# Designing a minibinder against 2-hydroxychromene-2-carboxylate isomerase

A helical valine, flanked by leucines, sits amid the site on the target, 2-hydroxychromene-2-carboxylate isomerase from Alphaproteobacteria. An 82-residue minibinder covers it with a strand and a helix. All structures and binding effects here are predicted by computer, not measured at the bench.

Target sequence: MKKIDFWFSVGSTYTFLTIMRVTPLIKKYDLSLNFYPFNLRKIMTNMQNFPFSSEKKIKLQYMWRDIERRSENYKIGKIKKNINFPIKNSDTANKVAILAKKNNFLLEYLITTYKLWFFENIEPGSVASLQITFNNLNKNLKKYLSLLKKDNIDEIYKENTSLAIKKGIFGSPTFLVNEEVFFGDDRLDDAILFAKKTN

Starting binder: MEKPAKVTFLFFDDGEVIVFEFDRETRELRIISKEPFEDEDDDNRLIIRDVDKDGNVTSEIEFFDVTEEDVEFMISLFKEDD

The predicted pose of the binder on its target:
């Protein structure tokens, strides 16, 4: 098995492309993915990297067009126009991701959450997103929100974020192979190739 | 694990933080305070807190851009014990 550590933050836009396309790649390349939700916004705030200046407007327009092209080329689908970004509920969305990992439904949670966001403009981690997501997965929302409050999820979220900083992670999605950093969905194939050479 | 003695719901609604408190023993829901807030970025925020028998907040979860329906839904969810 080729081991890849997949570091991500729900609320990252390019992470959509990885989430929606990774399942067949896991099978095709016999991948062992370890998932690490982390607080990218905290890292970016510490770096004072704010995306809303006028100069960054052009980069944001490019980003959305690039994701649109890649989604169609990967046959993921046509994304909605004017998708809400940045999202406000990213902390809750990532904490639920940690809980979903502990309960072995993380990839299903991520796929459903990103579909709602990119195809229906329903914000990850919102009440509406969680209601629909948990209903679609046939999971009791009350049960899992109660576990979220009780299971030290906040501490895991902080620990993952601290570890991400130590490993040189500065964005989402990021793939680590033997501590080698591959940033971006467009580096996933490079990470897979590197894992084949070093595992 | 011991269930919390109370659950509080802080709803930021049009310039006021309305605090609802659900007591698990009496099963009563009460408004315990209304205070002003100034940061418009907090408007339509919901914070749900577990409170132990000593009055300490032991955990919390938050939601942004909530509607009154979302708040009613969350209160209803946390009033039911499983």
């Amino acid at each position: 098995m080729k081991k890849i550590d997949f570091w991500f933050s729900v609320g990252s836009t390019y992470t959509f492309l990885t989430i929606m396309r990774v399942t067949p790649l896991i099978k095709k390349y016999d991948l062992s993915l370890n998932f690490y939700p982390f607080n990218l916004r905290k890292i970016m705030t510490n770096m004072q990297n704010f995306p809303f200046s006028s100069e960054k407007k052009i980069k944001l327009q490019y980003m959305w067009r690039d994701i649109e092209r890649r989604s169609e080329n990967y046959k993921i689908g046509k994304i909605k126009k004017n998708i809400n970004f940045p999202i406000k509920n990213s902390d809750t969305a990532n904490k639920v991701a940690i809980l979903a990992k502990k309960n072995n439904f993380l990839l299903e949670y991520l796929i459903t959450t990103y579909k709602l966001w990119f195809f229906e403009n329903i914000e990850p981690g919102s009440v509406a997103s969680l209601q629909i997501t948990f209903n679609n997965l046939n999971k009791n929302l009350k049960k899992y929100l109660s576990l979220l409050k009780k299971d030290n999820i906040d501490e895991i979220y902080k620990e993952n974020t601290s570890l991400a900083i130590k490993k040189g992670i500065f964005g989402s999605p990021t793939f680590l192979v033997n501590e080698e950093v591959f940033f971006g969905d467009d580096r996933l194939d490079d990470a897979i190739l590197f894992a084949k050479k070093t595992n | 694990m011991e269930k919390p003695a109370k659950v509080t719901f802080l709803f930021f609604d049009d310039g006021e933080v309305i605090v609802f408190e659900f007591d698990r023993e009496t099963r009563e829901l009460r408004i315990i305070s209304k205070e002003p807030f100034e940061d418009e970025d907090d408007d339509n925020r919901l914070i749900i807190r577990d409170v132990d028998k000593d009055g300490n907040v032991t955990s919390e979860i938050e939601f942004f851009d909530v509607t009154e329906e979302d708040v009613e839904f969350m209160i209803s969810l946390f009033k039911e014990d499983d």

Residues numbered up to 82 are the binder's; all higher numbers are the target's. Each variant is built on and compared with the current lead, initially the starting binder.

## 1. Phe64→Thr

Problem: Phe64, on the binder's fifth strand, rests against the target's Lys88 and Asn89 and hydrogen-bonds to Asn89 through its backbone. What does threonine do here?

Solution: The variant ranks worse and is dropped. Thr64 keeps the backbone bond and adds another hydrogen bond to Asn89, but loses the packing. The new bond apparently cannot replace the ring's broad surface.

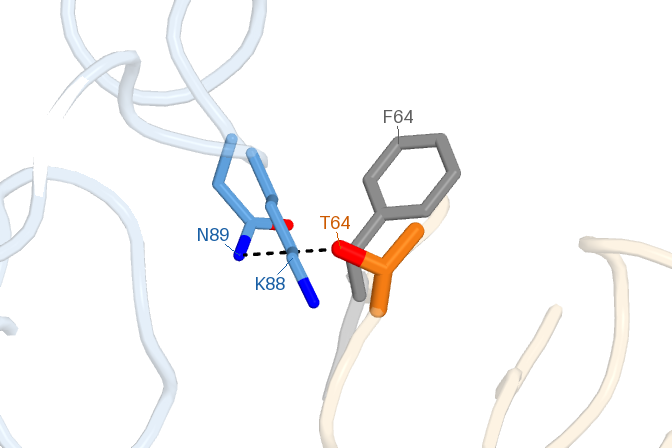
Phe64→Thr beside Lys88 and Asn89, with the old side chain gray, the new one orange and target residues blue. These views use one predicted model apiece and draw its polar contacts as dashes; the text counts only contacts that most of the models share.

## 2. Ile48→Val

Problem: Ile48, on the fourth strand, grazes the target's Lys149. Does removing one carbon matter?

Solution: The ranking holds level, so the current lead stays. Valine grazes Lys149 too, suggesting that the missing carbon contributes little.

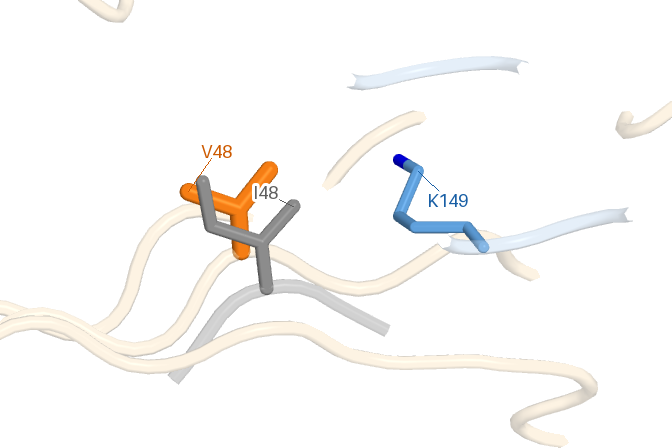
Ile48→Val near the target's Lys149.

## 3. Leu77→Met

Problem: Leu77, on the binder's helix, lies against the target's Leu141 and Lys142. How does methionine compare?

Solution: Predicted binding is about the same, and leucine stays. Methionine reaches both partners, probably because it is similarly sized and nonpolar.

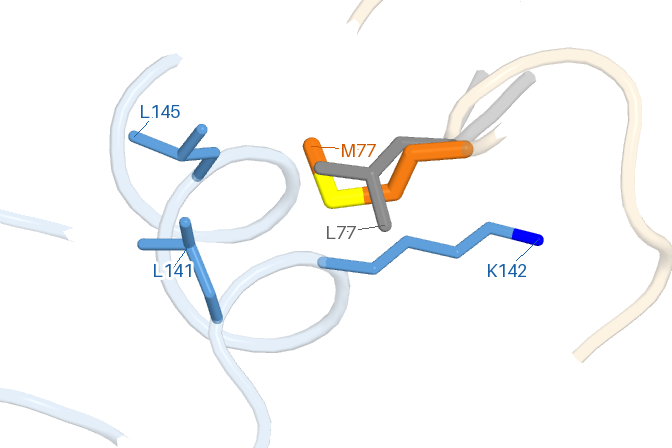
Leu77→Met with the target's Leu141, Lys142 and Leu145.

## 4. Arg49→Lys

Problem: Arg49, on the fourth strand, has no lasting contact with the target. What follows from exchanging one positive side chain for another?

Solution: The variant ranks about equally and is not kept. Lysine also stays clear of the target, leaving the interface little to respond to.

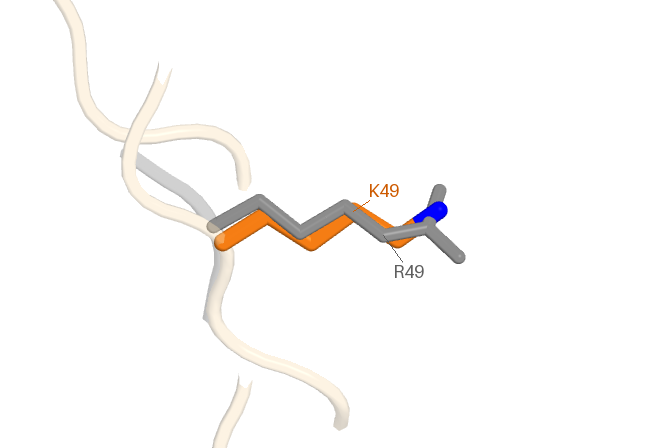
Arg49→Lys, with no target residue close enough to draw.

## 5. Ser59→Ala + Leu77→Tyr

Problem: Ser59, on the fifth strand, touches the target's Lys149 and hydrogen-bonds to its backbone, while Leu77 meets Leu141 and Lys142. How does this pair of changes fare?

Solution: The pair is predicted to diminish binding and is discarded. Ala59 still touches Lys149 but loses the bond. Tyr77 keeps leucine's partners and bonds to the Lys142 backbone. Either the lost bond or tyrosine's bulk could be responsible.

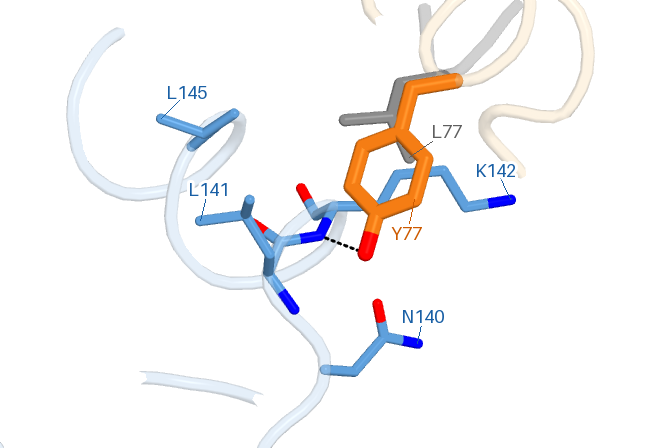
Leu77→Tyr with the target's Asn140, Leu141, Lys142 and Leu145.

## 6. Asp65→Asn

Problem: Asp65, in the loop after the fifth strand, forms a salt bridge with the target's Lys88 and also lies near its negative Glu123. What is the net effect of removing the charge?

Solution: The change is predicted to boost binding, and this variant becomes the current lead. Asn65 gives up Lys88 and hydrogen-bonds to Glu123, while the binder's Phe63 gains contact with Leu145. Unlike aspartate, an amide can donate a hydrogen bond, and turning repulsion into attraction probably outweighs the lost salt bridge.

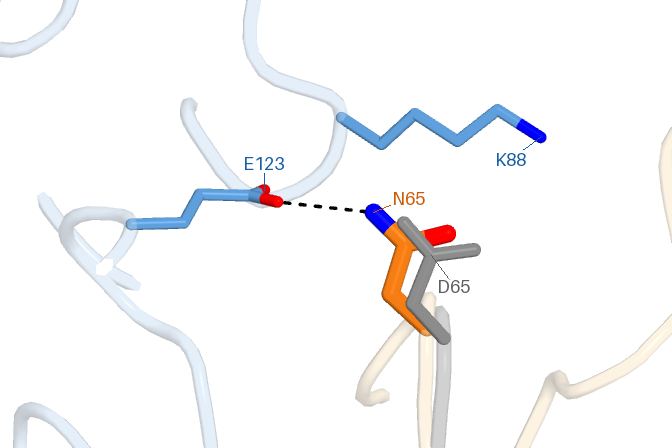
Asp65→Asn with the target's Lys88 and Glu123.

## 7. Glu60→Lys

Problem: Glu60, on the fifth strand, only brushes the target's Lys149. Does reversing its charge register?

Solution: The ranking is essentially unchanged, so glutamate remains. Lys60 makes the same faint contact, presumably too peripheral for charge to count.

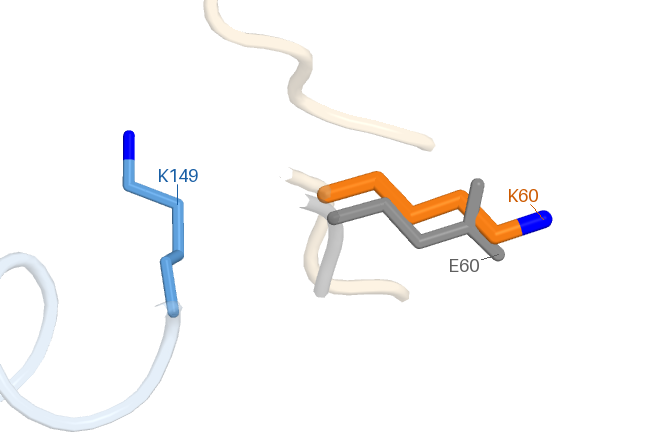
Glu60→Lys near the target's Lys149.

## 8. Phe63→Leu

Problem: Phe63 extends from the fifth strand onto the target's Val127, Leu130 and Leu145. What happens with leucine?

Solution: The variant is predicted to bind far worse and is dropped. Leu63 merely skims Asn89, Thr92, Gly125 and Val127, and reaches neither target leucine. Being nonpolar seems insufficient here: the patch likely needs the ring's length and breadth.

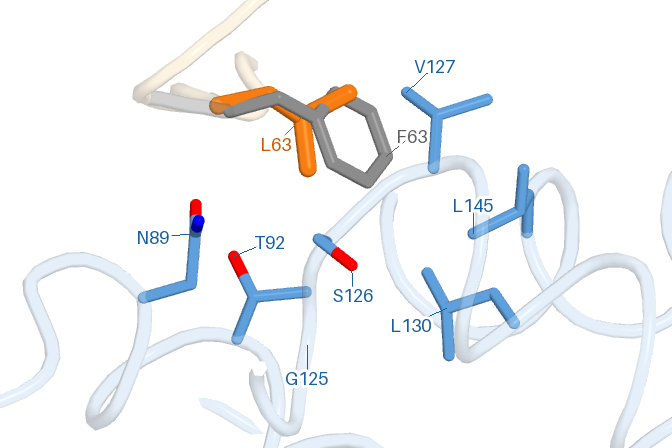
Phe63→Leu amid the target's Asn89, Thr92, Gly125, Val127, Leu130 and Leu145.

## 9. Thr58→Leu

Problem: Thr58, on the fifth strand, makes no regular contact with the target. Does a larger, nonpolar side chain alter anything?

Solution: Predicted binding scarcely moves, and threonine stays. Leucine finds no partner either, so its extra surface appears to go unused.

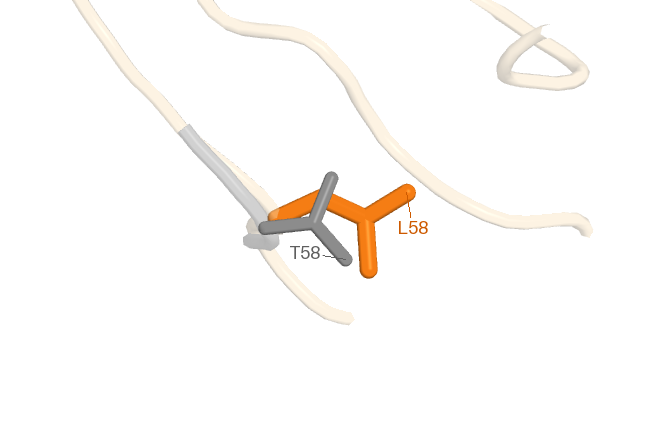
Thr58→Leu, with no target residue within drawing range.

## 10. Thr58→His + Met74→Trp

Problem: Thr58 sits off the interface, while Met74, on the helix, lies against the target's Val127 and Leu145. What comes of putting rings at both positions?

Solution: The variant ranks far worse and is discarded. It yields no reliable model of the complex, so new contacts cannot be read. Crowding by tryptophan is plausible, given that position 58 tolerates leucine, but neither change is tested alone.

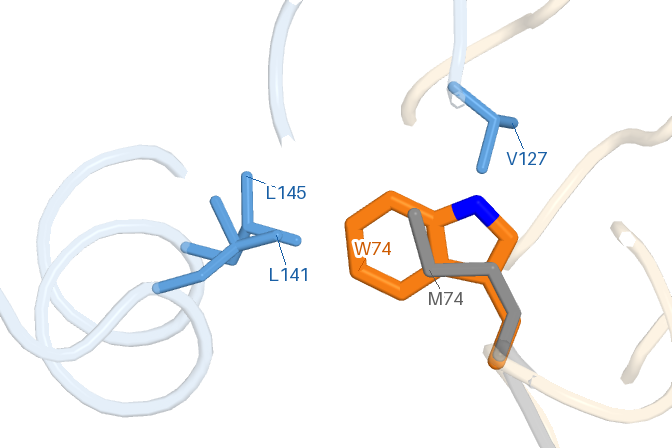
Met74→Trp with the target's Val127, Leu141 and Leu145.

## 11. Phe64→Ser

Problem: Phe64 still rests on the target's Lys88 and Asn89, now with Asn65 as its binder neighbor. How does serine fare in this setting?

Solution: The change is predicted to destabilize the complex, so phenylalanine stays. Ser64 keeps the backbone bond to Asn89 and touches Lys88, but no longer packs against Asn89. As with threonine, a small side chain probably covers too little of this loop.

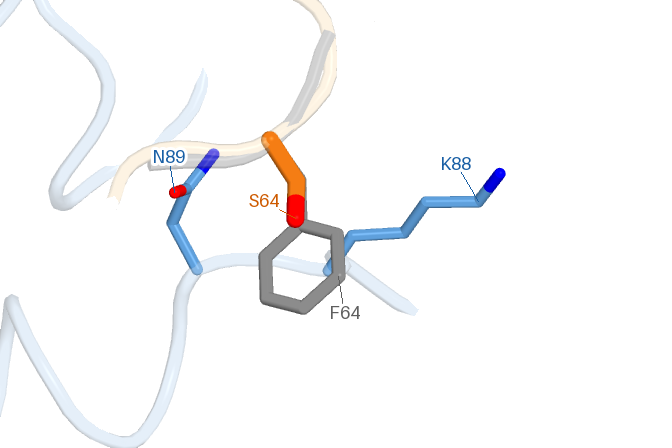
Phe64→Ser beside the target's Lys88 and Asn89.

## 12. Glu80→Met

Problem: Glu80, in the binder's tail, hydrogen-bonds through its backbone to the target's Lys142. What does methionine do?

Solution: The variant ranks about the same and is not adopted. The bond persists, as expected for one made by the backbone. The binder's Phe63 loses contact with Leu145, at no evident cost.

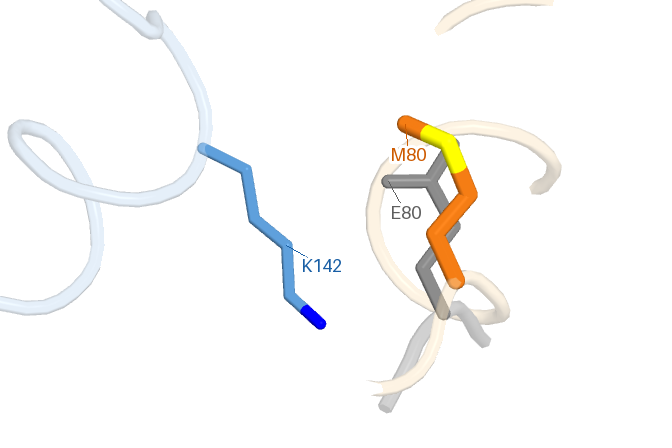
Glu80→Met beside the target's Lys142.

## 13. Ser59→Gly + Glu80→Ala

Problem: In the current lead, Ser59 touches the target's Lys149 without its earlier hydrogen bond, and Glu80 has its backbone bond to Lys142. What happens when both shrink?

Solution: The pair is predicted to stabilize the complex, giving a new current lead. Gly59 only grazes Lys149, Ala80 keeps the backbone bond, and the binder's Phe78 gains contact with Lys142. Smaller residues may let the helix end settle closer, though neither change can be credited alone.

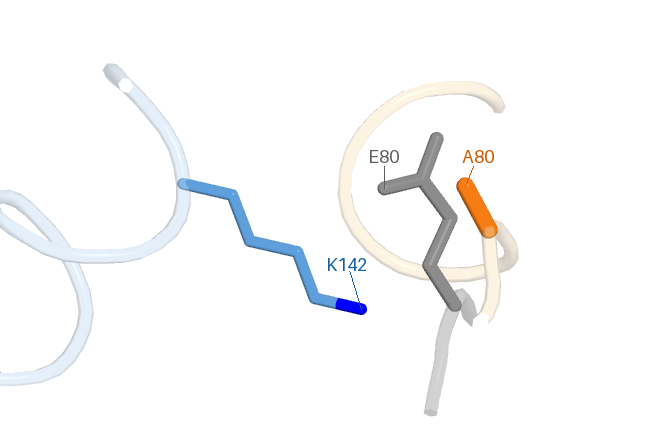
Glu80→Ala beside the target's Lys142.

## 14. Asp70→Trp + Met74→Ser

Problem: On the helix, Asp70 touches the target's Val127, and Met74 meets Val127 and Leu145. What results from enlarging one and shrinking the other?

Solution: The variant is predicted to bind far worse and is dropped. The binder docks differently, with Trp70 against Thr92, Leu130 and Leu145 and Ser74 out of contact. Binder residues Ile48 and Glu60 engage Lys149, and Ile61 reaches Ile153. However, Phe63 leaves Val127, and Glu62 loses both its backbone bond to Thr92 and its unfavorable closeness to Asp91. The new contacts apparently cannot repay the disrupted central fit.

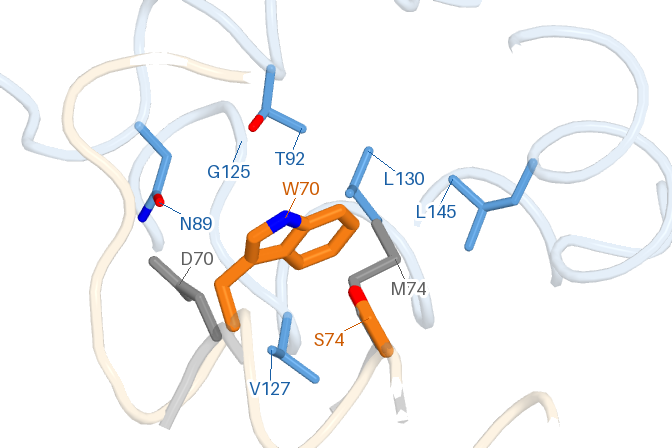
Asp70→Trp + Met74→Ser near the target's Thr92, Val127, Leu130 and Leu145, with the old binder laid onto the new pose.

## 15. Asp70→Thr + Asp82→Gln

Problem: Asp70 touches the target's Val127, and the terminal Asp82 forms a salt bridge with Lys142 in the current lead. What if both become neutral?

Solution: The pair ranks far worse and is not kept. No dependable binding arrangement emerges, so contacts cannot explain the result. Glutamine cannot form the side-chain salt bridge, and branched threonine may suit the helix poorly; either could contribute.

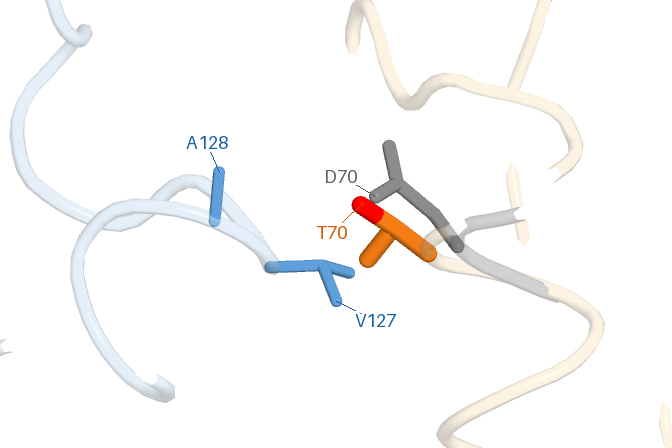
Asp70→Thr near the target's Val127 and Ala128, with the variant laid onto the earlier design's pose.

## 16. Phe64→Tyr

Problem: Phe64 lies against the target's Lys88 and Asn89. What does adding a hydroxyl to its ring do?

Solution: Predicted binding stays level, and the current lead stands. Tyr64 touches Lys88 and keeps the backbone bond to Asn89. Serine has those same contacts yet ranks worse, so they do not explain the difference; the ring's size or its support of the strand may.

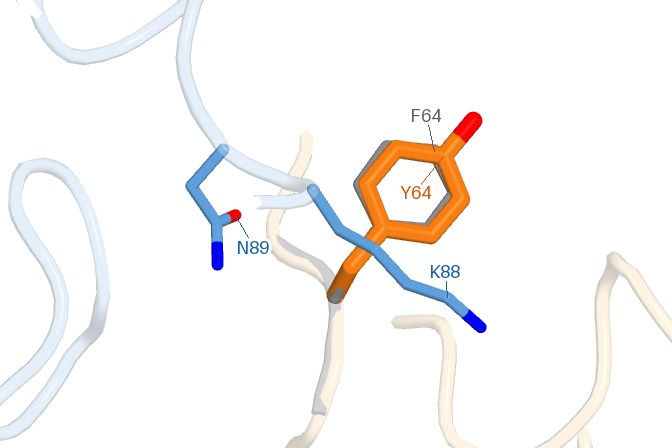
Phe64→Tyr beside the target's Lys88 and Asn89.

## 17. Asp50→Leu + Met74→Lys

Problem: Asp50, on the fourth strand, forms a salt bridge with the target's Lys149, while Met74 covers Val127 and Leu145. What follows from removing a charge at one position and adding one at the other?

Solution: The pair is predicted to diminish binding greatly and is discarded. The binder cannot be placed reliably. Leucine cannot make the salt bridge, and lysine would bring charge onto a nonpolar patch, but their separate costs are unknown.

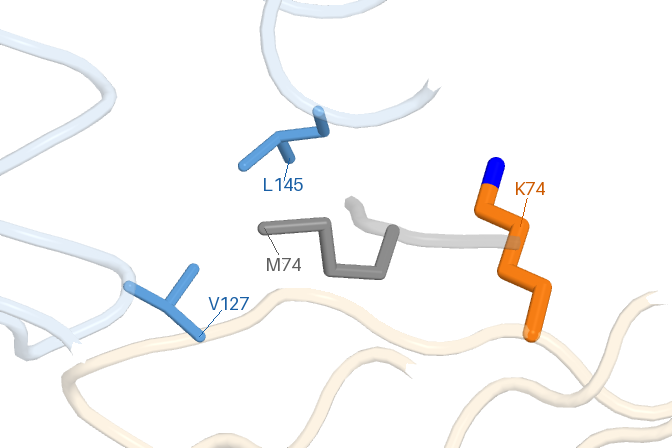
Met74→Lys near the target's Val127 and Leu145, with the variant laid onto the earlier design's pose.

## The final design

The best design is variant 13, carrying Ser59→Gly + Asp65→Asn + Glu80→Ala. It ranks far better than the starting binder, and its interface is modelled with confidence.

Final binder: MEKPAKVTFLFFDDGEVIVFEFDRETRELRIISKEPFEDEDDDNRLIIRDVDKDGNVTGEIEFFNVTEEDVEFMISLFKADD

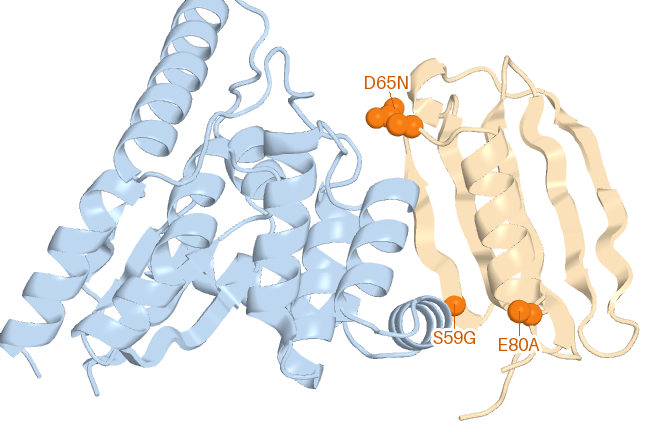
The final complex, with the target pale blue, the binder pale orange and the side chains that differ from the start as orange spheres.

## What this target wants from a binder

The predictions favor a close nonpolar fit over the target's Val127, Leu130, Leu141 and Leu145. The binder supplies it with Phe63 and Met74, supported by Ile61, Phe73 and Phe78, which go untested, and by leucine or methionine at 77. Position 63 prefers its ring to leucine. Every variant replacing Met74 or Asp70 ranks far worse, although always with a second change present.

Along the target's loops, the predictions favor an aromatic residue at binder position 64 and a neutral hydrogen-bond donor at 65, facing Glu123. The final design also retains backbone bonds to Asn89, Thr92 and Lys142, and salt bridges from Asp50 to Lys149 and Asp82 to Lys142. Small residues at 59 and 80 are favored as a pair, while the single changes tried at 48, 49, 58 and 60 make little difference.

The predictions argue against small polar residues at 64, negative charge at 65, and bulky or charged replacements where the binder's helix meets Val127.